Tuning a minibinder against a Gemmatimonadales cytochrome c domain protein

The target is a cytochrome c domain-containing protein from a Gemmatimonadales bacterium, and the sequence used here may represent just one domain. The site spans helices and loops, mixing arginines with nonpolar side chains.

Target sequence: MAKLNPNSPRSPFPAILSLLFLSLLAGCGEQEDWSPLDGPWDPNHPDAEAILQAPAPDAPIDVEMAEAGERWYRVRGCLACHRLDDEDVVGPSLKGITLRREYDWYRAMVLRPDSMLQNDPIAQELLEIYRIPMPRQGVDDLRVRAMWEFHRQLDREAFSLEGR

Starting minibinder, 82 residues: QSAPVREILDELAELDGPPPRDQTDRIIADLIEFFRGMIERAPEGELFDDPEDREDFLASAAQMLERLEEILEERQRRRRRR

Structure prediction before any mutation:
């Protein structure tokens, strides 16, 4: 408003209307304002399946999702039992987890640890080694998917999968 | 992160690999005390800048604490049967 230029006397009304039309096109991003990362997760949202889809191993890192995953890994208490360097604490270090396990296994282990400890041979072997059953964390699928993206980012950096 | 919480994390980080069998119940108890301390202090705002992070933490910590208490009680009950 205060940016009007009174020294543009050669602007015809048709040119002004064209500029207004282009401005309206630039404002057509209303559906892009919704993000599952910025509010309560809705598992019934039409895009939920696509958002939760396991990434291909070589897919580019979704940086926004990885950043949310880092925050949730810390806030949801995973770090209390699982380091991300070469050292174990209560459970195994999760450094390299995206190279050792499939997303579907990781997802099941995080979402339903008691069931995995009863039924999955890998989880049972880990329980024999680490002795303490992994407690349920009460996380949802979005948080698991985001934490997986965080692990993907870390493992790419740690194992030089994209250079550097 | 408060000093008591950091002290518990530091003690857990000094383990050389998987916990020894004779220390399993003690480590579970330490984890219980860790999550109790975090839950007690989360409402004061010291641990979280973001209210949504505080809600996320409390939801997960409550689940983990309840399960860890169940695990410890089950282990102690089995020990009494022997």
């Amino acid at each position: 408003m205060a940016k009007l230029n009174p020294n543009s006397p050669r602007s015809p009304f048709p040119a002004i209307l064209s500029l207004l039309f282009l401005s309206l096109l630039a404002g057509c991003g209303e559906q892009e304002d919704w993000s599952p990362l910025d509010g309560p997760w809705d598992p019934n949202h039409p895009d939920a399946e696509a958002i939760l889809q396991a990434p291909a191993p070589d897919a580019p890192i979704d940086v926004e999702m990885a950043e949310a995953g880092e925050r949730w890994y810390r806030v949801r208490g995973c770090l209390a039992c699982h380091r991300l360097d070469d050292e174990d604490v209560v459970g195994p270090s999760l450094k390299g987890i995206t190279l050792r396990r499939e997303y579907d296994w990781y997802r099941a282990m995080v979402l339903r640890p008691d069931s995995m400890l009863q039924n999955d041979p890998i989880a049972q072997e880990l329980l024999e080694i680490y002795r303490i059953p992994m407690p349920r964390q009460g996380v949802d699928d979005l948080r698991v998917r985001a934490m997986w993206e965080f692990h993907r980012q870390l493992d790419r950096e740690a194992f030089s999968l994209e250079g550097r | 992160q408060s000093a008591p919480v950091r002290e518990i994390l530091d003690e857990l980080a000094e383990l050389d690999g998987p916990p020894p069998r004779d220390q399993t119940d003690r480590i579970i108890a330490d984890l219980i005390e860790f999550f109790r301390g975090m839950i007690e202090r989360a409402p004061e705002g010291e641990l979280f800048d973001d209210p949504e992070d505080r809600e996320d933490f409390l939801a997960s910590a409550a689940q983990m604490l309840e399960r860890l208490e169940e695990i410890l009680e089950e282990r102690q009950r089995r020990r009494r049967r022997r």

Every structure and binding effect described here comes from prediction, and none has been measured. In the starting model, the binder's third helix runs from target R71 and R76 across to the target loop spanning P133 to G138, while its second helix meets target V90 and I132. All substitutions are in the binder, and each mutant is compared with its parent, the best design up to that point.

R75K changes a third-helix arginine that only grazes target R131. Predicted affinity decreases sharply. The mutant cannot be placed reliably on the target, and so faint an original contact does not explain so large an effect.

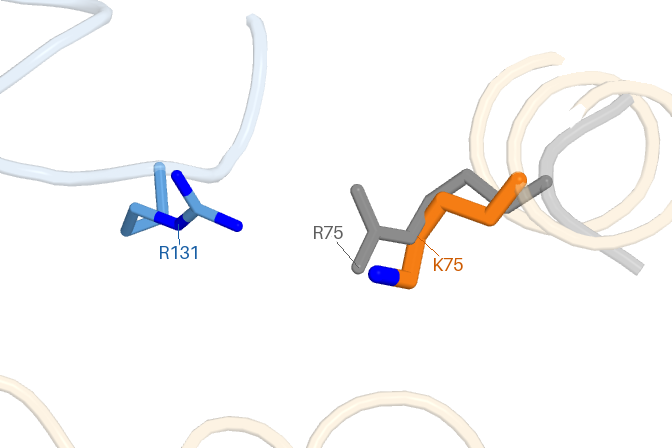
R75K near target R131, with the mutant overlaid on the parent's pose, the old side chain in gray, the new one in orange and the target in blue. Only one of the repeated predictions is pictured each time, with dashes for its possible hydrogen bonds; the text follows the consensus of the predictions, so the two can differ.

L31Q replaces a second-helix leucine that rests against target V90. This mutant is expected to be a much weaker binder. No convincing bound arrangement emerges, probably because a polar amide is a poor partner for a valine side chain, which cannot replace the hydrogen bonds it makes with water.

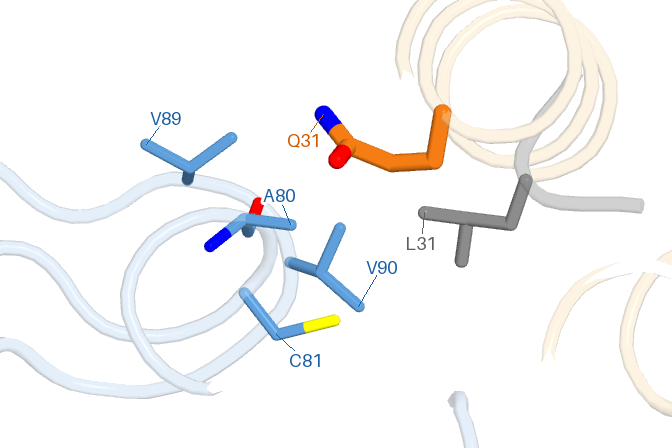
L31Q with target A80, C81, V89 and V90.

On the same helix, I28M alters a residue lying against target I132. Predicted affinity is essentially unchanged, and the parent is kept. Methionine makes the same contact, suggesting that this spot accepts more than one hydrophobic shape.

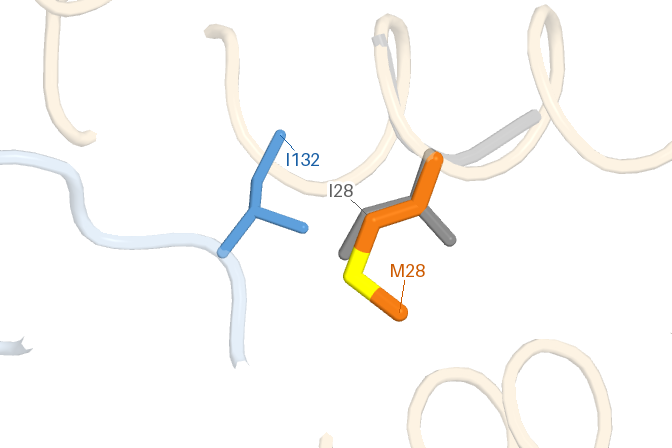
I28M beside target I132.

L68H puts histidine where a third-helix leucine meets target P135. In silico it underperforms badly, and its position on the target is uncertain. The proline ring presents a nonpolar face, which presumably suits leucine better than the polar imidazole.

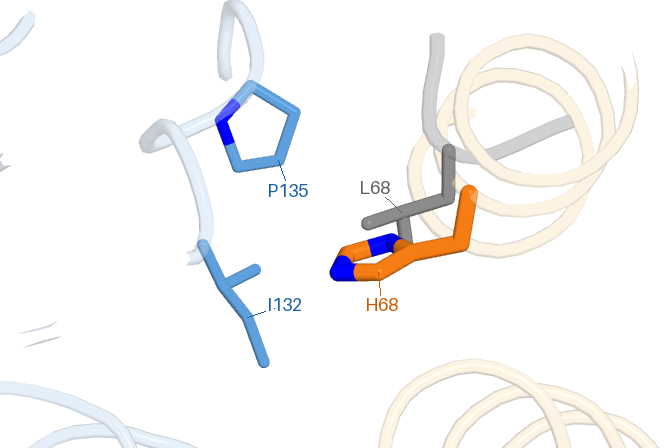
L68H with target I132 and P135.

One turn away, M64E replaces a methionine that nestles against target P135 and Q137 and shares a backbone hydrogen bond with target R136. The substitution is predicted to destabilize the complex severely. There is no dependable model of the new contacts, but burying a carboxylate here is likely to be costly, even with arginines nearby.

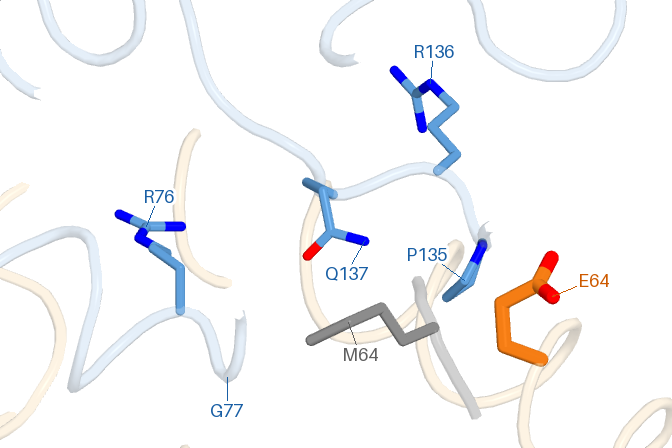
M64E among target R76, G77, P135, R136 and Q137.

F35D/D56E/E70Q spans two binder helices. On the second, F35 just brushes target A80. On the third, D56 hydrogen-bonds to target W72 and forms salt bridges with target R76 and R143, while E70 pairs with target R136. The mutant is expected to bind far more weakly, and no trustworthy complex is obtained. Charging a hydrophobic position could disturb the binder's fold, and neutralizing E70 would remove a salt bridge, but this mutant cannot separate the causes.

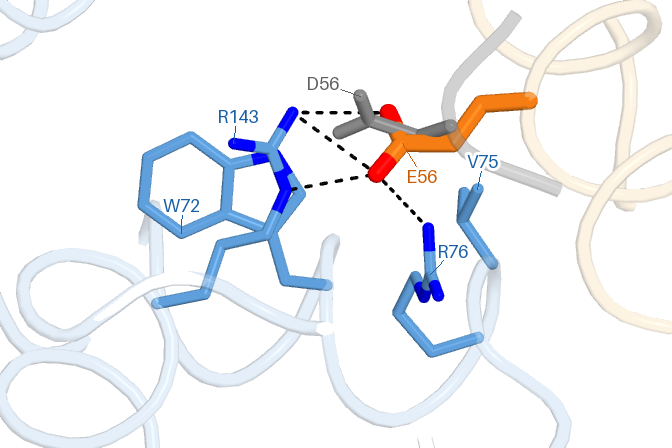
The D56E substitution of F35D/D56E/E70Q, with target W72, V75, R76 and R143.

D56E alone adds a methylene to that same aspartate facing target W72, R76 and R143. Predicted affinity increases, and this mutant becomes the parent. The glutamate keeps both salt bridges, trades the hydrogen bond to target W72 for packing against W72 and V75, and gains a backbone hydrogen bond with target R76. Elsewhere, binder R21 pairs with target E128 and binder E52 with target R71. The extra length seems to improve packing while preserving the charge match. It also points to F35D, E70Q or the combination as the trouble in the preceding mutant.

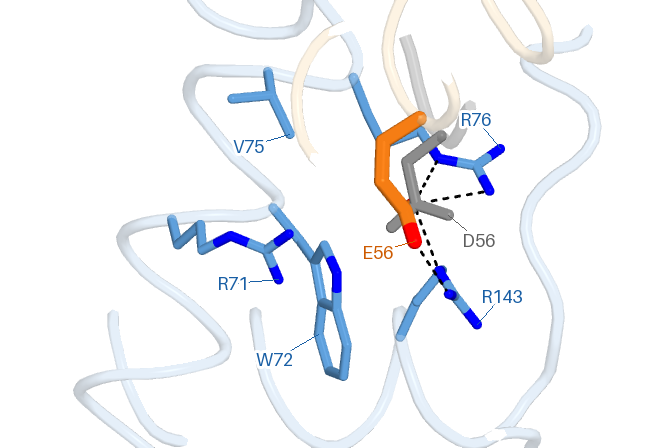
D56E with target R71, W72, V75, R76 and R143.

E44R/D49P/L68F changes two residues with no persistent target contact, E44 in the second helix and D49 in the following loop, along with the leucine on target P135. It outperforms the parent in silico, and all three substitutions are carried forward. F68 reaches both target I132 and P135, and first-helix residues L9 and L12 settle against target L79 and A80. The new salt bridges of binder R21 and E52 disappear, as does the backbone hydrogen bond of binder M64. The larger ring plausibly covers the nonpolar loop better, and proline may stiffen the binder, but no substitution can be credited alone.

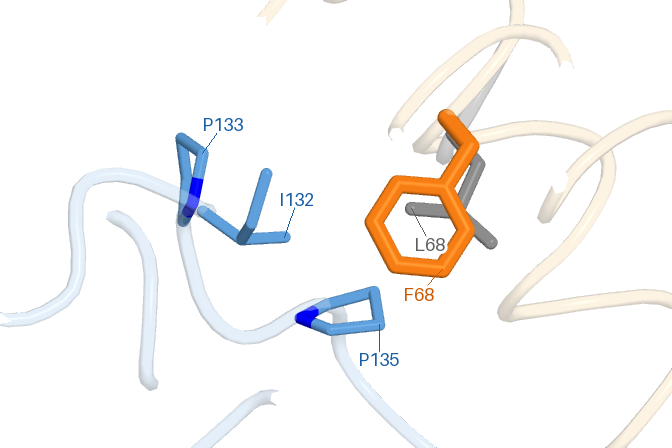
L68F with target I132, P133 and P135.

L31V shortens the leucine on target V90 while keeping it hydrophobic. Predicted affinity falls steeply. Valine still touches V90, but the binder shifts: its F34 and F35 move onto target A80, its L9 and L12 contacts are lost, and its E56 leaves target W72. Together with L31Q, this suggests that the position needs leucine's reach as well as its nonpolar character.

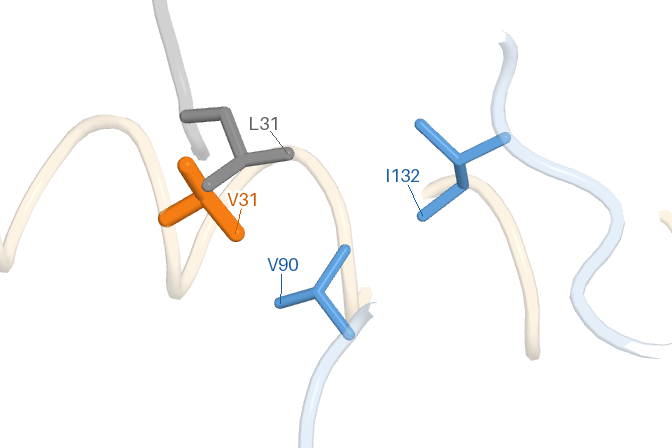
L31V with target V90 and I132.

In D10H/I27G/F34Y, only the second-helix isoleucine starts with a lasting partner, target I132; D10 on the first helix and F34 on the second have none. The combination is predicted to destabilize the complex greatly. H10 and G27 make no regular contact, Y34 meets target A80, and the binder moves, losing the hydrogen bond from its S60 to the backbone of target Q137. Glycine is a reasonable suspect, since it removes packing and tends to weaken helices, though its effect is not isolated.

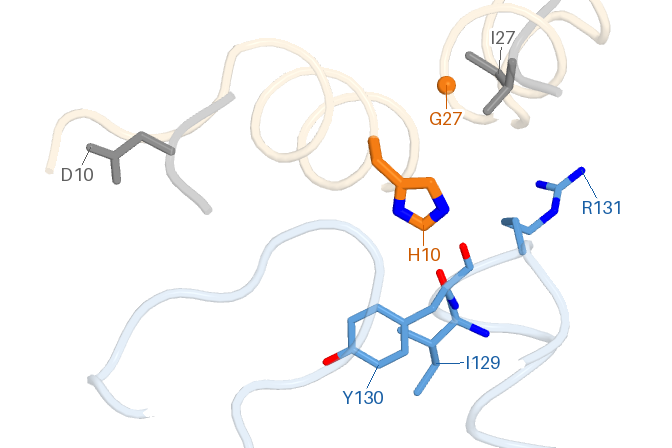
D10H and I27G with target I129, Y130 and R131, the parent binder overlaid on the mutant's pose.

R21D/E56D/Q63G reverses the charge of a second-helix arginine lying against target R131, shortens the glutamate that bridges target R76 and R143, and removes a third-helix side chain that hydrogen-bonds to target R136 and lies along Q137 and G138. The mutant is expected to be a weaker binder. D21 does form a salt bridge with target R131, and D56 pairs with target R71, R76 and R143, but G63 loses contact and binder E66 lets go of target R136. Losing the glutamine and undoing D56E probably outweigh the new charge pairs.

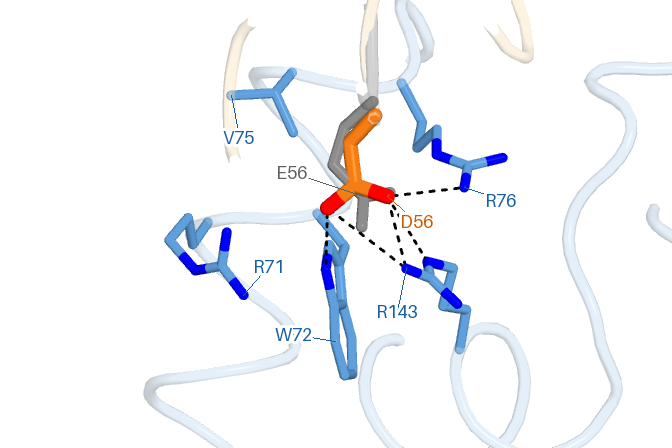
E56D with target R71, W72, V75, R76 and R143.

A59E places an acid on the third helix, where alanine skims target R76 and Q137. The mutant performs about like the parent in silico and is not retained. E59 forms a salt bridge with target R76, perhaps of little value because binder E56 already engages that arginine.

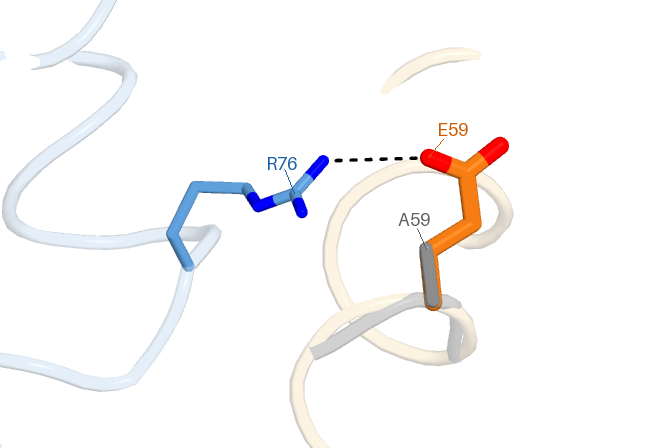
A59E beside target R76.

M64L exchanges the methionine on target P135 and Q137 for a branched hydrophobic residue. A large decrease in predicted affinity follows. Leucine touches the same residues, but binder Q63 loses its hold on target R136, and binder S60 no longer packs against target Q137. With glutamate also disfavored, methionine's slender, flexible, nonpolar chain appears to be what lets this stretch of helix seat closely.

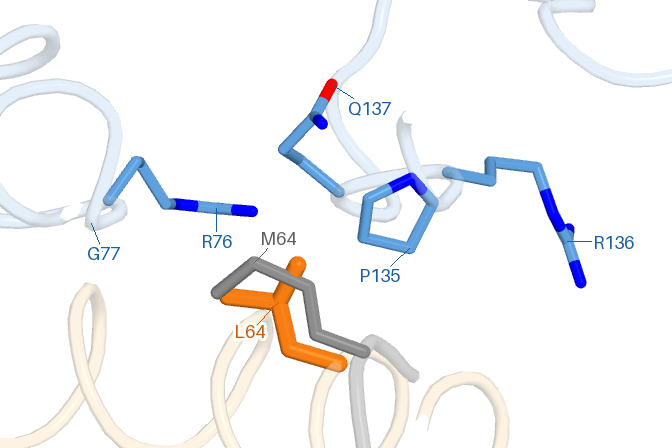
M64L among target R76, G77, P135, R136 and Q137.

F48L trims a binder loop residue that leans on target V75. Predicted affinity hardly moves, so the parent stays. Leucine only grazes V75, and binder L9 and L12 lose their contacts, while binder R21 regains its salt bridge with target E128. Either these changes offset one another or the contacts contribute little.

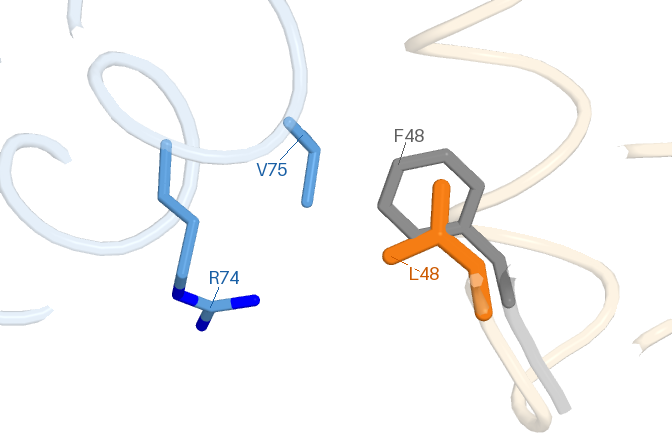
F48L with target R74 and V75.

E66D/F68M/E70K alters the third helix, where E66 pairs with target R136, F68 covers target I132 and P135, and E70 makes only glancing contact with target R136. In silico the mutant underperforms by a wide margin. Neither D66 nor K70 holds a contact, M68 scarcely reaches the loop, and the binder shifts, breaking the hydrogen bonds of its S60. Poorer charge matching around target R136 and reduced nonpolar packing may both contribute.

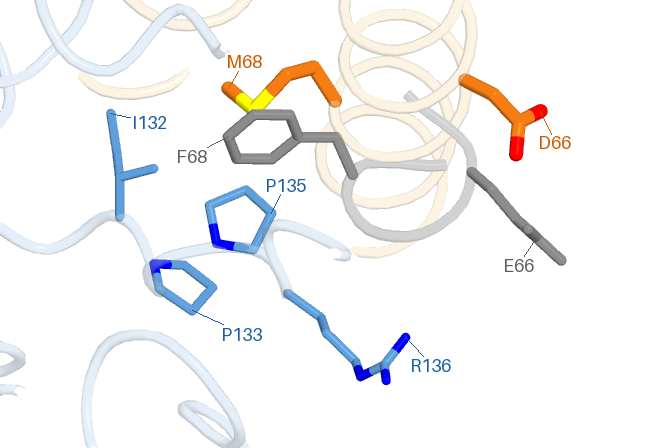
F68M and E66D with target I132, P133, P135 and R136.

The best design overall is E44R/D49P/D56E/L68F. It is expected to be a much stronger binder than the starting design, and its interface is modelled with confidence.

Final sequence: QSAPVREILDELAELDGPPPRDQTDRIIADLIEFFRGMIERAPRGELFPDPEDREEFLASAAQMLERFEEILEERQRRRRRR

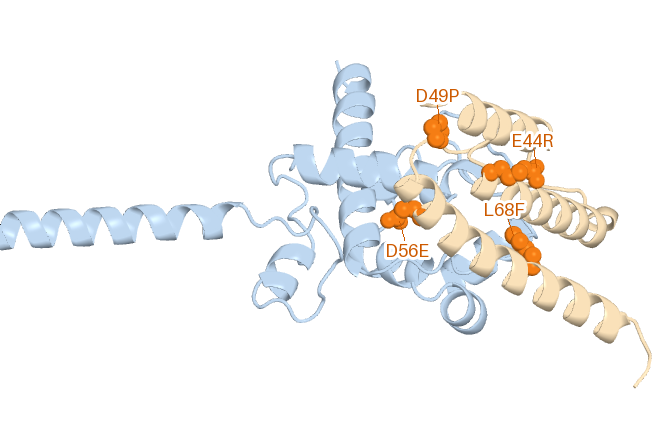
The final complex, with the target in pale blue, the binder in pale orange and the side chains of E44R/D49P/D56E/L68F as orange spheres.

The predictions favor a binder that fits this target's nonpolar patches closely and meets its arginines with well-placed acids. The clearest preferences are leucine at binder position 31 against target V90, methionine at 64 against target P135 and Q137, and glutamate at 56 reaching target R76 and R143. Binder position 68 appears to want a large nonpolar residue over target P135, although phenylalanine's advantage is seen only alongside other substitutions. Combined mutants likewise give tentative support for keeping binder I27, F35, Q63 and the acids at 66 and 70. Binder R75 is preferred to lysine for reasons the contacts do not reveal, whereas positions 28, 48 and 59 allow some latitude. The models argue against polar residues at the hydrophobic contacts and, less directly, glycine in the contacting helices. They also caution against assuming that a conservative swap is harmless or that another salt bridge will raise predicted affinity.